Nanobody side chains at the surface of an Aeromonas head decoration protein

The starting design was a 113-residue nanobody modelled against a head decoration protein from Aeromonas. All structures and binding effects described here were predicted by computation, and none was measured.

Target: MKLGTQQKTRTDVMQYCIDGQFAVKTIELPSALTADLKAGDCIDPATGALLTGTATEVAVVADLTLKGSKTVIVFNKHVILFKNSLTAASGAGVTKAIELIEADPFIQFSK

Starting design: DVQLQASGGGSVQAGGSLRLSCVASQNLSDFYFWGWYRQVPGSQRERVALIAKGDAEYAGSVEGRFTISRDNAKNSIYLQMNNLKPEDSAVYYCRADYYGNYWGQGTQVTVSS

Backbone model:
């Protein structure tokens, strides 16, 4: 049996935040999610779709969000994330997410 | 251990300027975030400015008047304060963040009308 196995949570993705008040935000989607999202999923914030290699924007899901939801809690700013905790539609999506996050001065990866 | 030394406070007339400095005992590049905070007696410390790689953010009450900057070669962070108002009077603290936070000792700023 597996002990301690559970769905990835916010702290599996975020190593540190300056102030929990600003660490996350809620985004509203134009349409309800068609699948569950988990902490560390990289999405297009305009649609909620898992990120692909051609994306121009990213949000990183902070908390489990069930199919049918029109809101998602994502990391906002002043946070440090574990790079290896990120997931996307593909490996190319993960690579693009990392690139976009590295360009954001207020979200950083753990050294 | 990380040491932060803030200086540059003083007394100034309203409309005047001051420049605060914060010198770190280690390379600035070892940290993720740098900030200036202020506190009046009986109140909580409030963040007035934050700088990360490439960009800065300001509290609304100081935006356009204060500028945070860093100089990696001098291991220093600065707060240029222009058009000072009596409401800016406080003890100012610098702070650095990585996997935790470190505070400098405060430097007093007093703005008289």

Residues are numbered sequentially along each chain, with no antibody numbering scheme. In CDR1, Phe33 lay against target Ile18, His78, Ile80 and Phe106, while Ser29 and Tyr32 hydrogen-bonded to the target's C-terminal end. In CDR2, Leu50, Ala52 and Asp55 gathered around target Phe106, and Glu57 formed a salt bridge with target Lys77. Glu57 and framework Arg47 both hydrogen-bonded to target His78. CDR3 met the target strand carrying Gln15 and Tyr16, with Asp97 and the Gly100 backbone hydrogen-bonded to the latter.

Every substitution was in the nanobody. Each candidate was compared with the parent sequence, meaning the best design up to that point.

1. Lys53→Tyr and Asp55→Val, both in CDR2, were together predicted to impair binding severely. Lys53 had only grazed target Pro105, while Asp55 had rested against Pro105 and Phe106. The candidate could not be placed reliably on the target, so there were no new contacts to inspect, and neither substitution could be singled out. The parent sequence was kept.

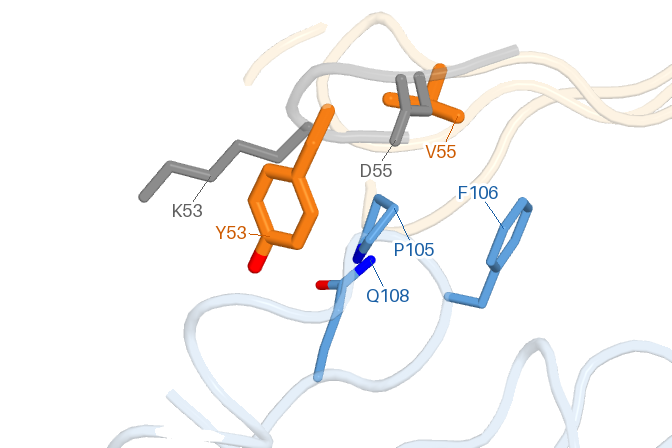
Lys53→Tyr and Asp55→Val near target Pro105, Phe106 and Gln108, with old side chains in gray, new ones in orange and target residues in blue. Throughout, dashed lines are the polar contacts of just the one model drawn; the discussion ignores those that don't recur across predictions.

2. Ala52→Val with Lys53→Tyr scored far below the parent sequence. Ala52 had sat against target Pro105 and Phe106, and the pair added bulk at adjacent CDR2 positions. Again no dependable binding arrangement emerged. Both candidates so far shared Tyr53, which made it a suspect without establishing its role.

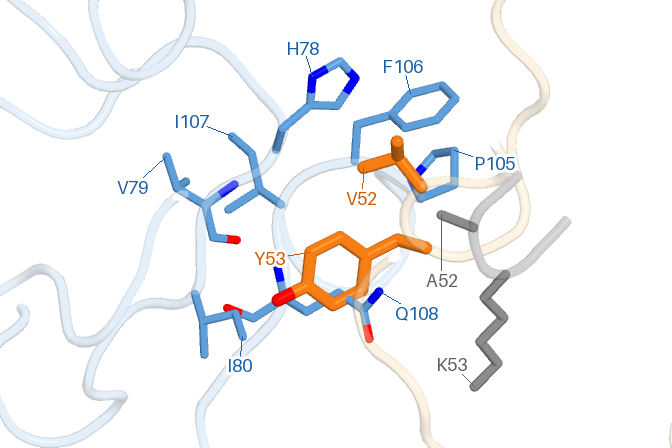
Lys53→Tyr and Ala52→Val laid onto the earlier design's pose, with target residues including His78, Pro105, Phe106 and Gln108.

3. Asp30→Tyr in CDR1 and Ala56→Leu in CDR2 were jointly predicted to be deleterious. Tyr30 merely brushed target Lys111, as the aspartate had, and Leu56 lost alanine's faint contact with target Phe106. There were gains elsewhere, including Phe33 against target Tyr16, but Leu50 and Ala52 came away from Phe106, and Arg47 lost its hydrogen bond to target His78. Those losses may have outweighed the gains.

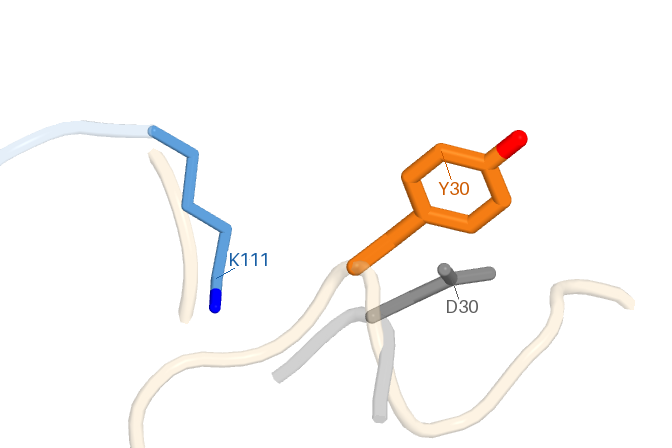
Asp30→Tyr beside target Lys111.

4. Lys53→Tyr alone scored below the parent sequence. Both side chains made only glancing contact with target Pro105, so the contacts did not explain the decline. The exchange removed a positive charge and added a rigid ring that found no new partner. It may have contributed to the larger losses in candidates 1 and 2.

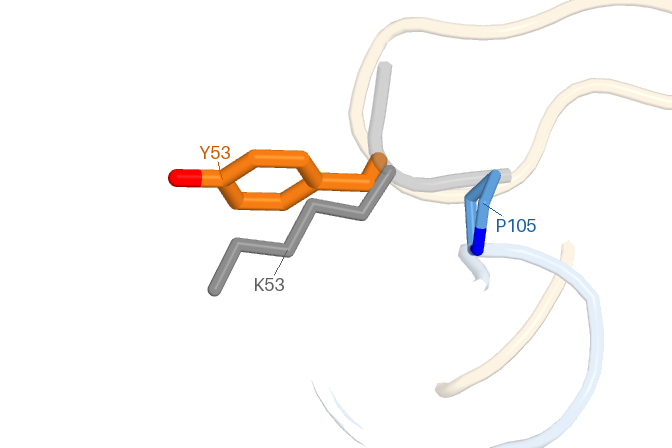
Lys53→Tyr beside target Pro105.

5. Asp30→Val and Tyr32→Val in CDR1 were predicted to impair binding greatly. Asp30 had been peripheral, but Tyr32 had lain against target Ile80, Gln108 and Lys111 and hydrogen-bonded to the last two. Valine has neither tyrosine's reach nor its hydroxyl, a plausible reason why no reliable complex was found, although the substitutions were not tested separately.

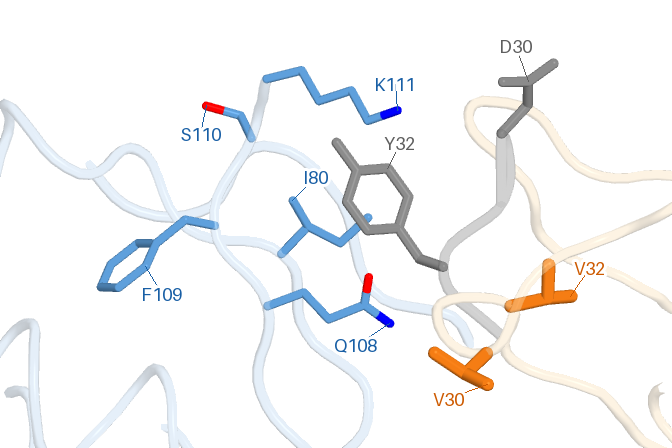
Tyr32→Val and Asp30→Val near target Ile80 and the stretch from Gln108 to Lys111.

6. Phe31→Ile with Tyr32→Lys also scored far below the parent sequence. Phe31 had scarcely reached target Lys111, whereas Tyr32 had been well engaged there. The candidate's placement was uncertain. Lysine offers no flat ring and might be repelled by Lys111, but a contribution from Ile31 could not be excluded.

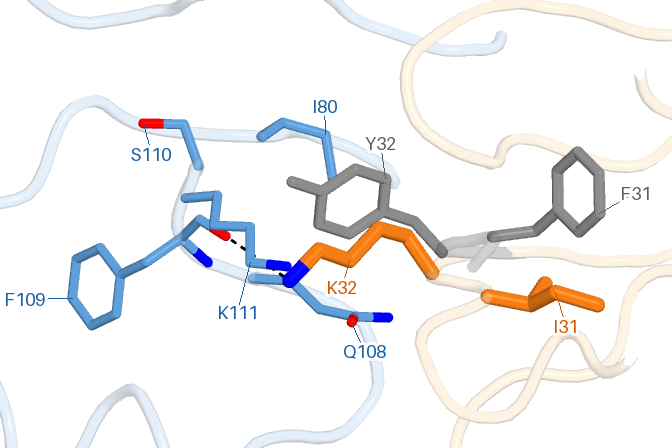
Tyr32→Lys and Phe31→Ile near target Ile80 and the stretch from Gln108 to Lys111.

7. Leu50→Met in CDR2 and Tyr98→Ile in CDR3 were predicted to be strongly deleterious as a pair. Leu50 had fitted against target Ile18, His78 and Phe106, while Tyr98 had only skimmed target Tyr16 and Ile80. Both replacements were hydrophobic, yet the model found no convincing fit. Side-chain shape may have mattered at either position.

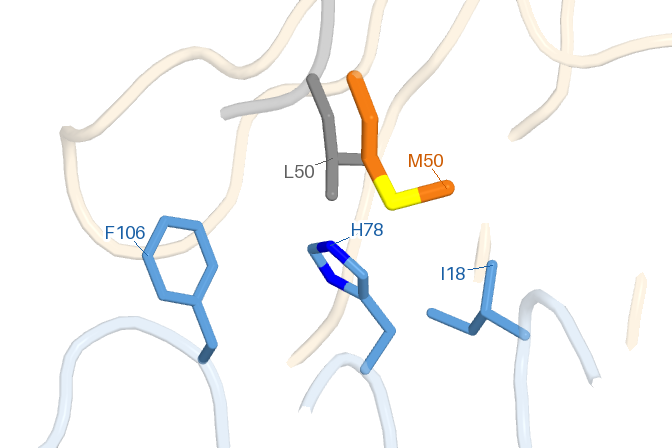
Leu50→Met near target Ile18, His78 and Phe106.

8. Tyr99→Asp in CDR3 was predicted to be roughly neutral. The tyrosine had leaned on target Gln15 and hydrogen-bonded to the backbone of target Lys111, whereas aspartate kept only a light touch on target Tyr16. The original contacts therefore seemed dispensable in this setting. With no gain, the parent sequence stayed.

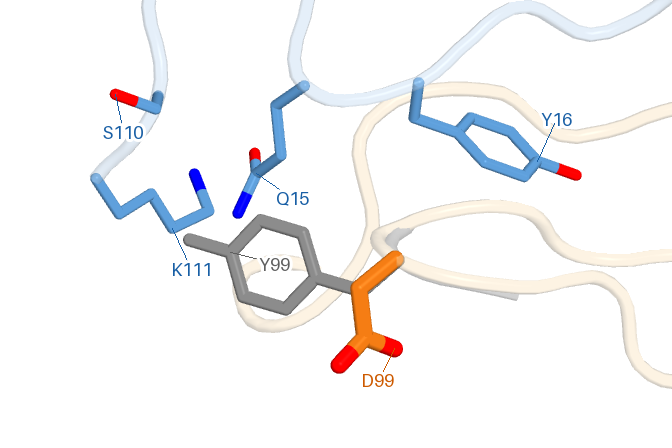
Tyr99→Asp near target Gln15, Tyr16, Ser110 and Lys111.

9. Arg95→Met in CDR3 scored far below the parent sequence. Arg95 had made only marginal contact with target Tyr16 and Ile18, too little to explain why the candidate could no longer be positioned with confidence. Methionine keeps much of arginine's length but lacks its charge and hydrogen-bond donors, which may have supported the loop or complemented the nearby target surface.

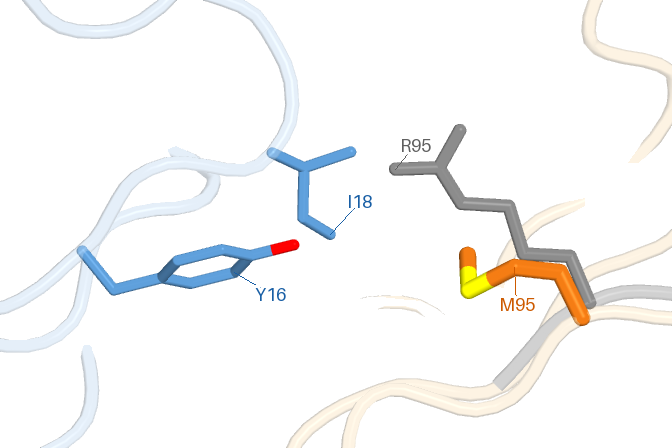
Arg95→Met near target Tyr16 and Ile18.

10. Arg95→Thr with Tyr99→Leu was predicted to impair binding sharply. No trustworthy complex remained to show what became of Tyr99's contacts with target Gln15 and Lys111. Since position 99 had tolerated aspartate, and losing Arg95 alone had been costly, the arginine was the likelier cause.

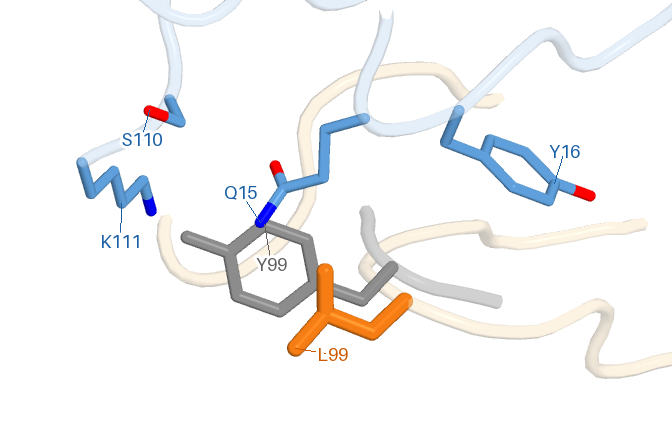
Tyr99→Leu near target Gln15, Tyr16, Ser110 and Lys111.

11. Tyr98→Asn alone was predicted to be highly deleterious. The tyrosine's slight contacts with target Tyr16 and Ile80 did not account for the loss of a reliable placement. Its ring may have helped shape CDR3, which would also fit candidate 7. Sparse contact with the target did not make a residue safe to replace.

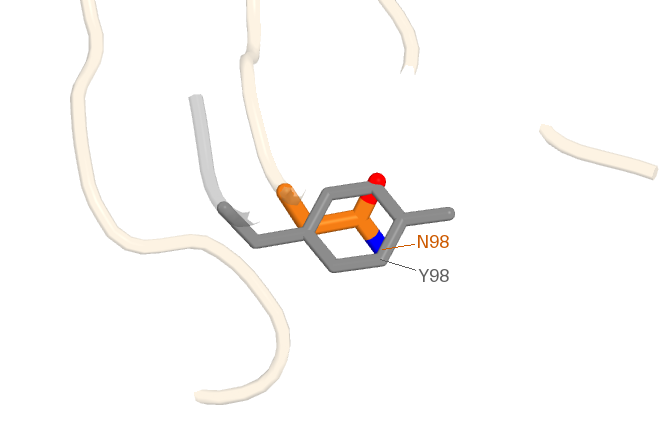
Tyr98→Asn, with no target residue close enough to be drawn.

12. Phe31→Asn in CDR1 and Ala52→Val in CDR2 were together predicted to improve binding. Where Phe31 had grazed target Lys111, Asn31 formed a backbone hydrogen bond to target Gln108, and Tyr32 gave up its contacts with Gln108 and Ile80. Val52 kept alanine's partners, target Pro105 and Phe106, offering their rings more nonpolar surface. Elsewhere, target Asp19 gained a hydrogen bond from framework Tyr37 and a salt bridge with Arg47, while Arg95 hydrogen-bonded to the backbone of target Ile18. This wider polar network may explain the gain, which could not be assigned to either substitution. The candidate became the parent sequence.

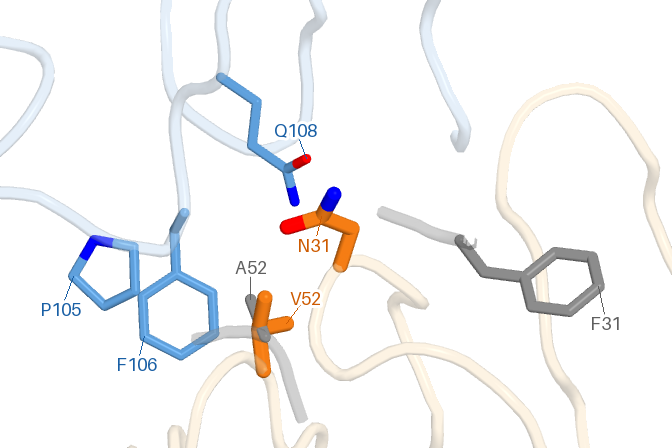
Ala52→Val and Phe31→Asn with target Pro105, Phe106 and Gln108.

13. Val52→Ala with Tyr98→Asp scored far below the new parent sequence. Val52 had covered target Pro105 and Phe106, and Tyr98 had by now settled against target Ile80 and Lys111. Nonpolar surface was thus removed at two separate places, and the binding arrangement became uncertain. Either loss could have contributed, and Val52 and Tyr98 were retained.

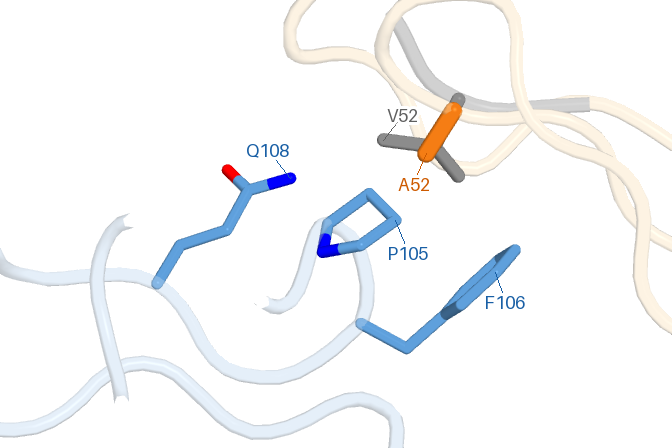
Val52→Ala near target Pro105, Phe106 and Gln108.

14. Asp55→Val alone was predicted to be beneficial. In this parent sequence Asp55 contacted only target Pro105, whereas valine reached both Pro105 and Phe106. A small hydrophobic side chain probably suited those rings better than a carboxylate, which is costly to shield from water. The same substitution had scored poorly in candidate 1, but alongside Tyr53 and in a different background. Val55 was carried forward.

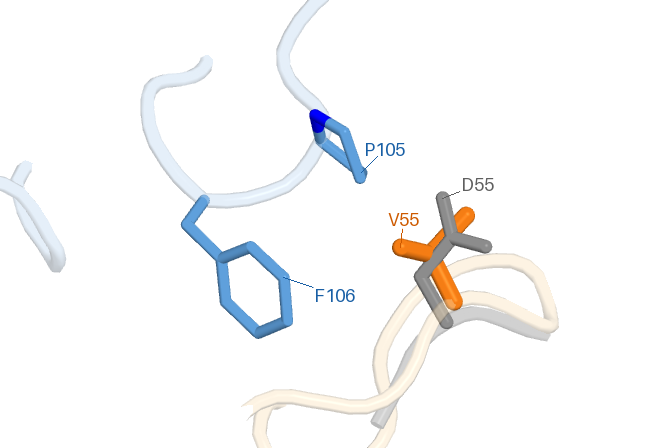
Asp55→Val beside target Pro105 and Phe106.

15. Tyr98→Asp and Tyr99→Gly in CDR3 were predicted to impair binding. Tyr98 had rested on target Ile80, and Tyr99 now lay against target Gln15, Tyr16 and Ile80, with a hydrogen bond to Gln15. The smaller replacements kept only traces of these contacts, so losing both rings probably left this surface poorly covered. Arg47 also moved from target Asp19 and His78 to target Phe22. The parent sequence was unchanged.

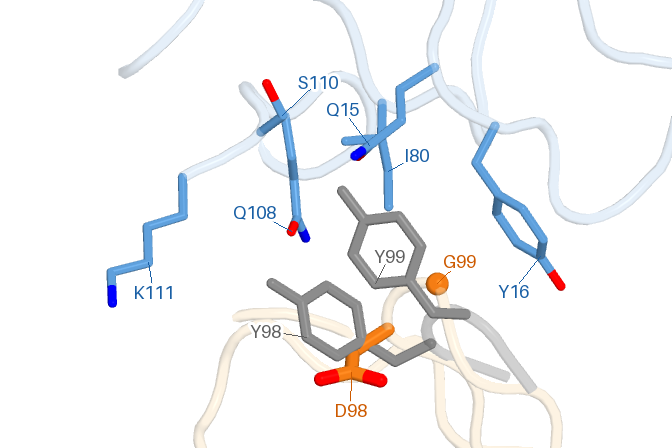
Tyr99→Gly and Tyr98→Asp with target residues including Gln15, Tyr16 and Ile80.

16. Asp30→Asn in CDR1 with Gly100→Asn in CDR3 scored above the parent sequence. Position 30 had no lasting target contact before or after, and Asn100 only brushed target Tyr16, losing glycine's backbone hydrogen bond. Glu57 settled against target Lys77. Arg47 traded its bonds to target Asp19 and His78 for contact with target Phe22, coming close to the like charge of Lys77. These contacts did not explain the gain, especially as Arg47 had shifted similarly in candidate 15. Both asparagines were carried forward.

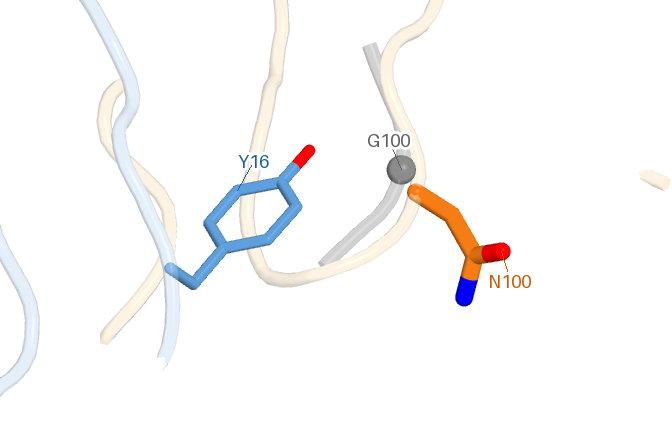
Gly100→Asn beside target Tyr16.

17. Phe33→Gly in CDR1 and Arg95→Tyr in CDR3 were predicted to be severely deleterious. Phe33 had spanned target Ile18, His78, Phe106 and Gln108. Arg95 had lain along target Ile18, hydrogen-bonded to its backbone and formed a salt bridge with target Asp19. Each replacement only grazed Ile18. Arg47 regained its salt bridge with Asp19, but this apparently could not offset the loss of both a central ring and a well-placed charge.

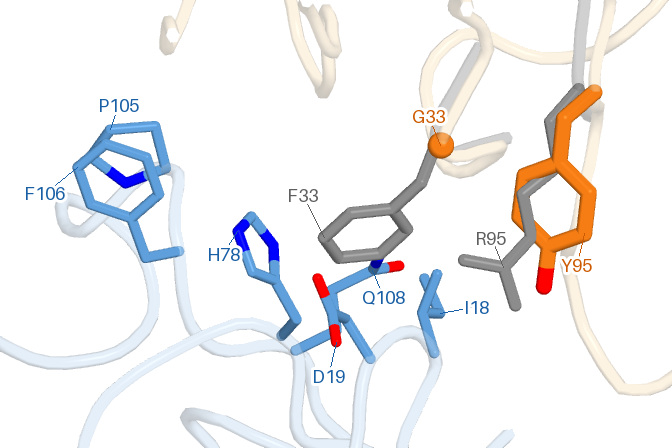
Phe33→Gly and Arg95→Tyr with target residues including Ile18, Asp19, His78 and Phe106.

The best design overall was candidate 16, carrying Asp30→Asn, Phe31→Asn, Ala52→Val, Asp55→Val and Gly100→Asn. It scored far above the starting design, and its interface was predicted with confidence.

Final design: DVQLQASGGGSVQAGGSLRLSCVASQNLSNNYFWGWYRQVPGSQRERVALIVKGVAEYAGSVEGRFTISRDNAKNSIYLQMNNLKPEDSAVYYCRADYYNNYWGQGTQVTVSS

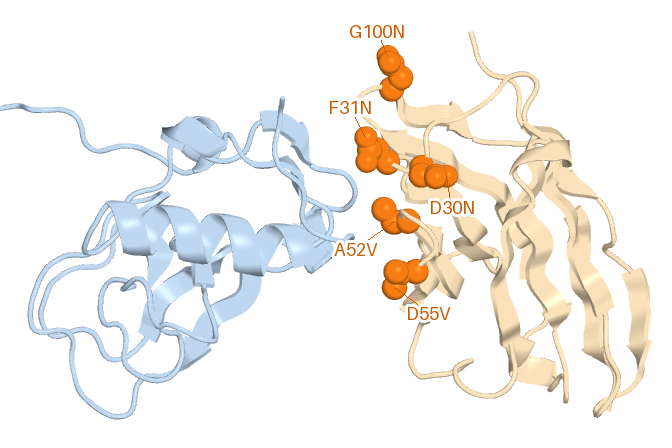
The whole final complex, with the target in pale blue, the nanobody in pale orange and side chains that differ from the start as orange spheres.

The predictions favored nonpolar cover for the target's Ile18, Pro105 and Phe106. The binder supplied an aromatic ring at position 33 and compact valines at 52 and 55, with the clearest evidence for Val55. Lysine was preferred to tyrosine at 53. Binder Tyr98 and Tyr99 covered target Ile80, and Tyr99 also reached target Gln15 and Tyr16.

Around this surface, the favored design matched the target's polar groups. Binder Arg95 and Tyr37 met target Asp19, Glu57 met target Lys77 and His78, Asp97 hydrogen-bonded to target Tyr16, and the Asn31 backbone bonded to target Gln108. Of these, only Arg95 was tested alone.

The predictions argued most directly against replacing binder Arg95 or Tyr98, even where their contacts looked slight, and against placing tyrosine at 53. Removing the rings at 32 or 33 was also disfavored, though only in paired substitutions, and bulky additions at 30 and 56 together scored worse.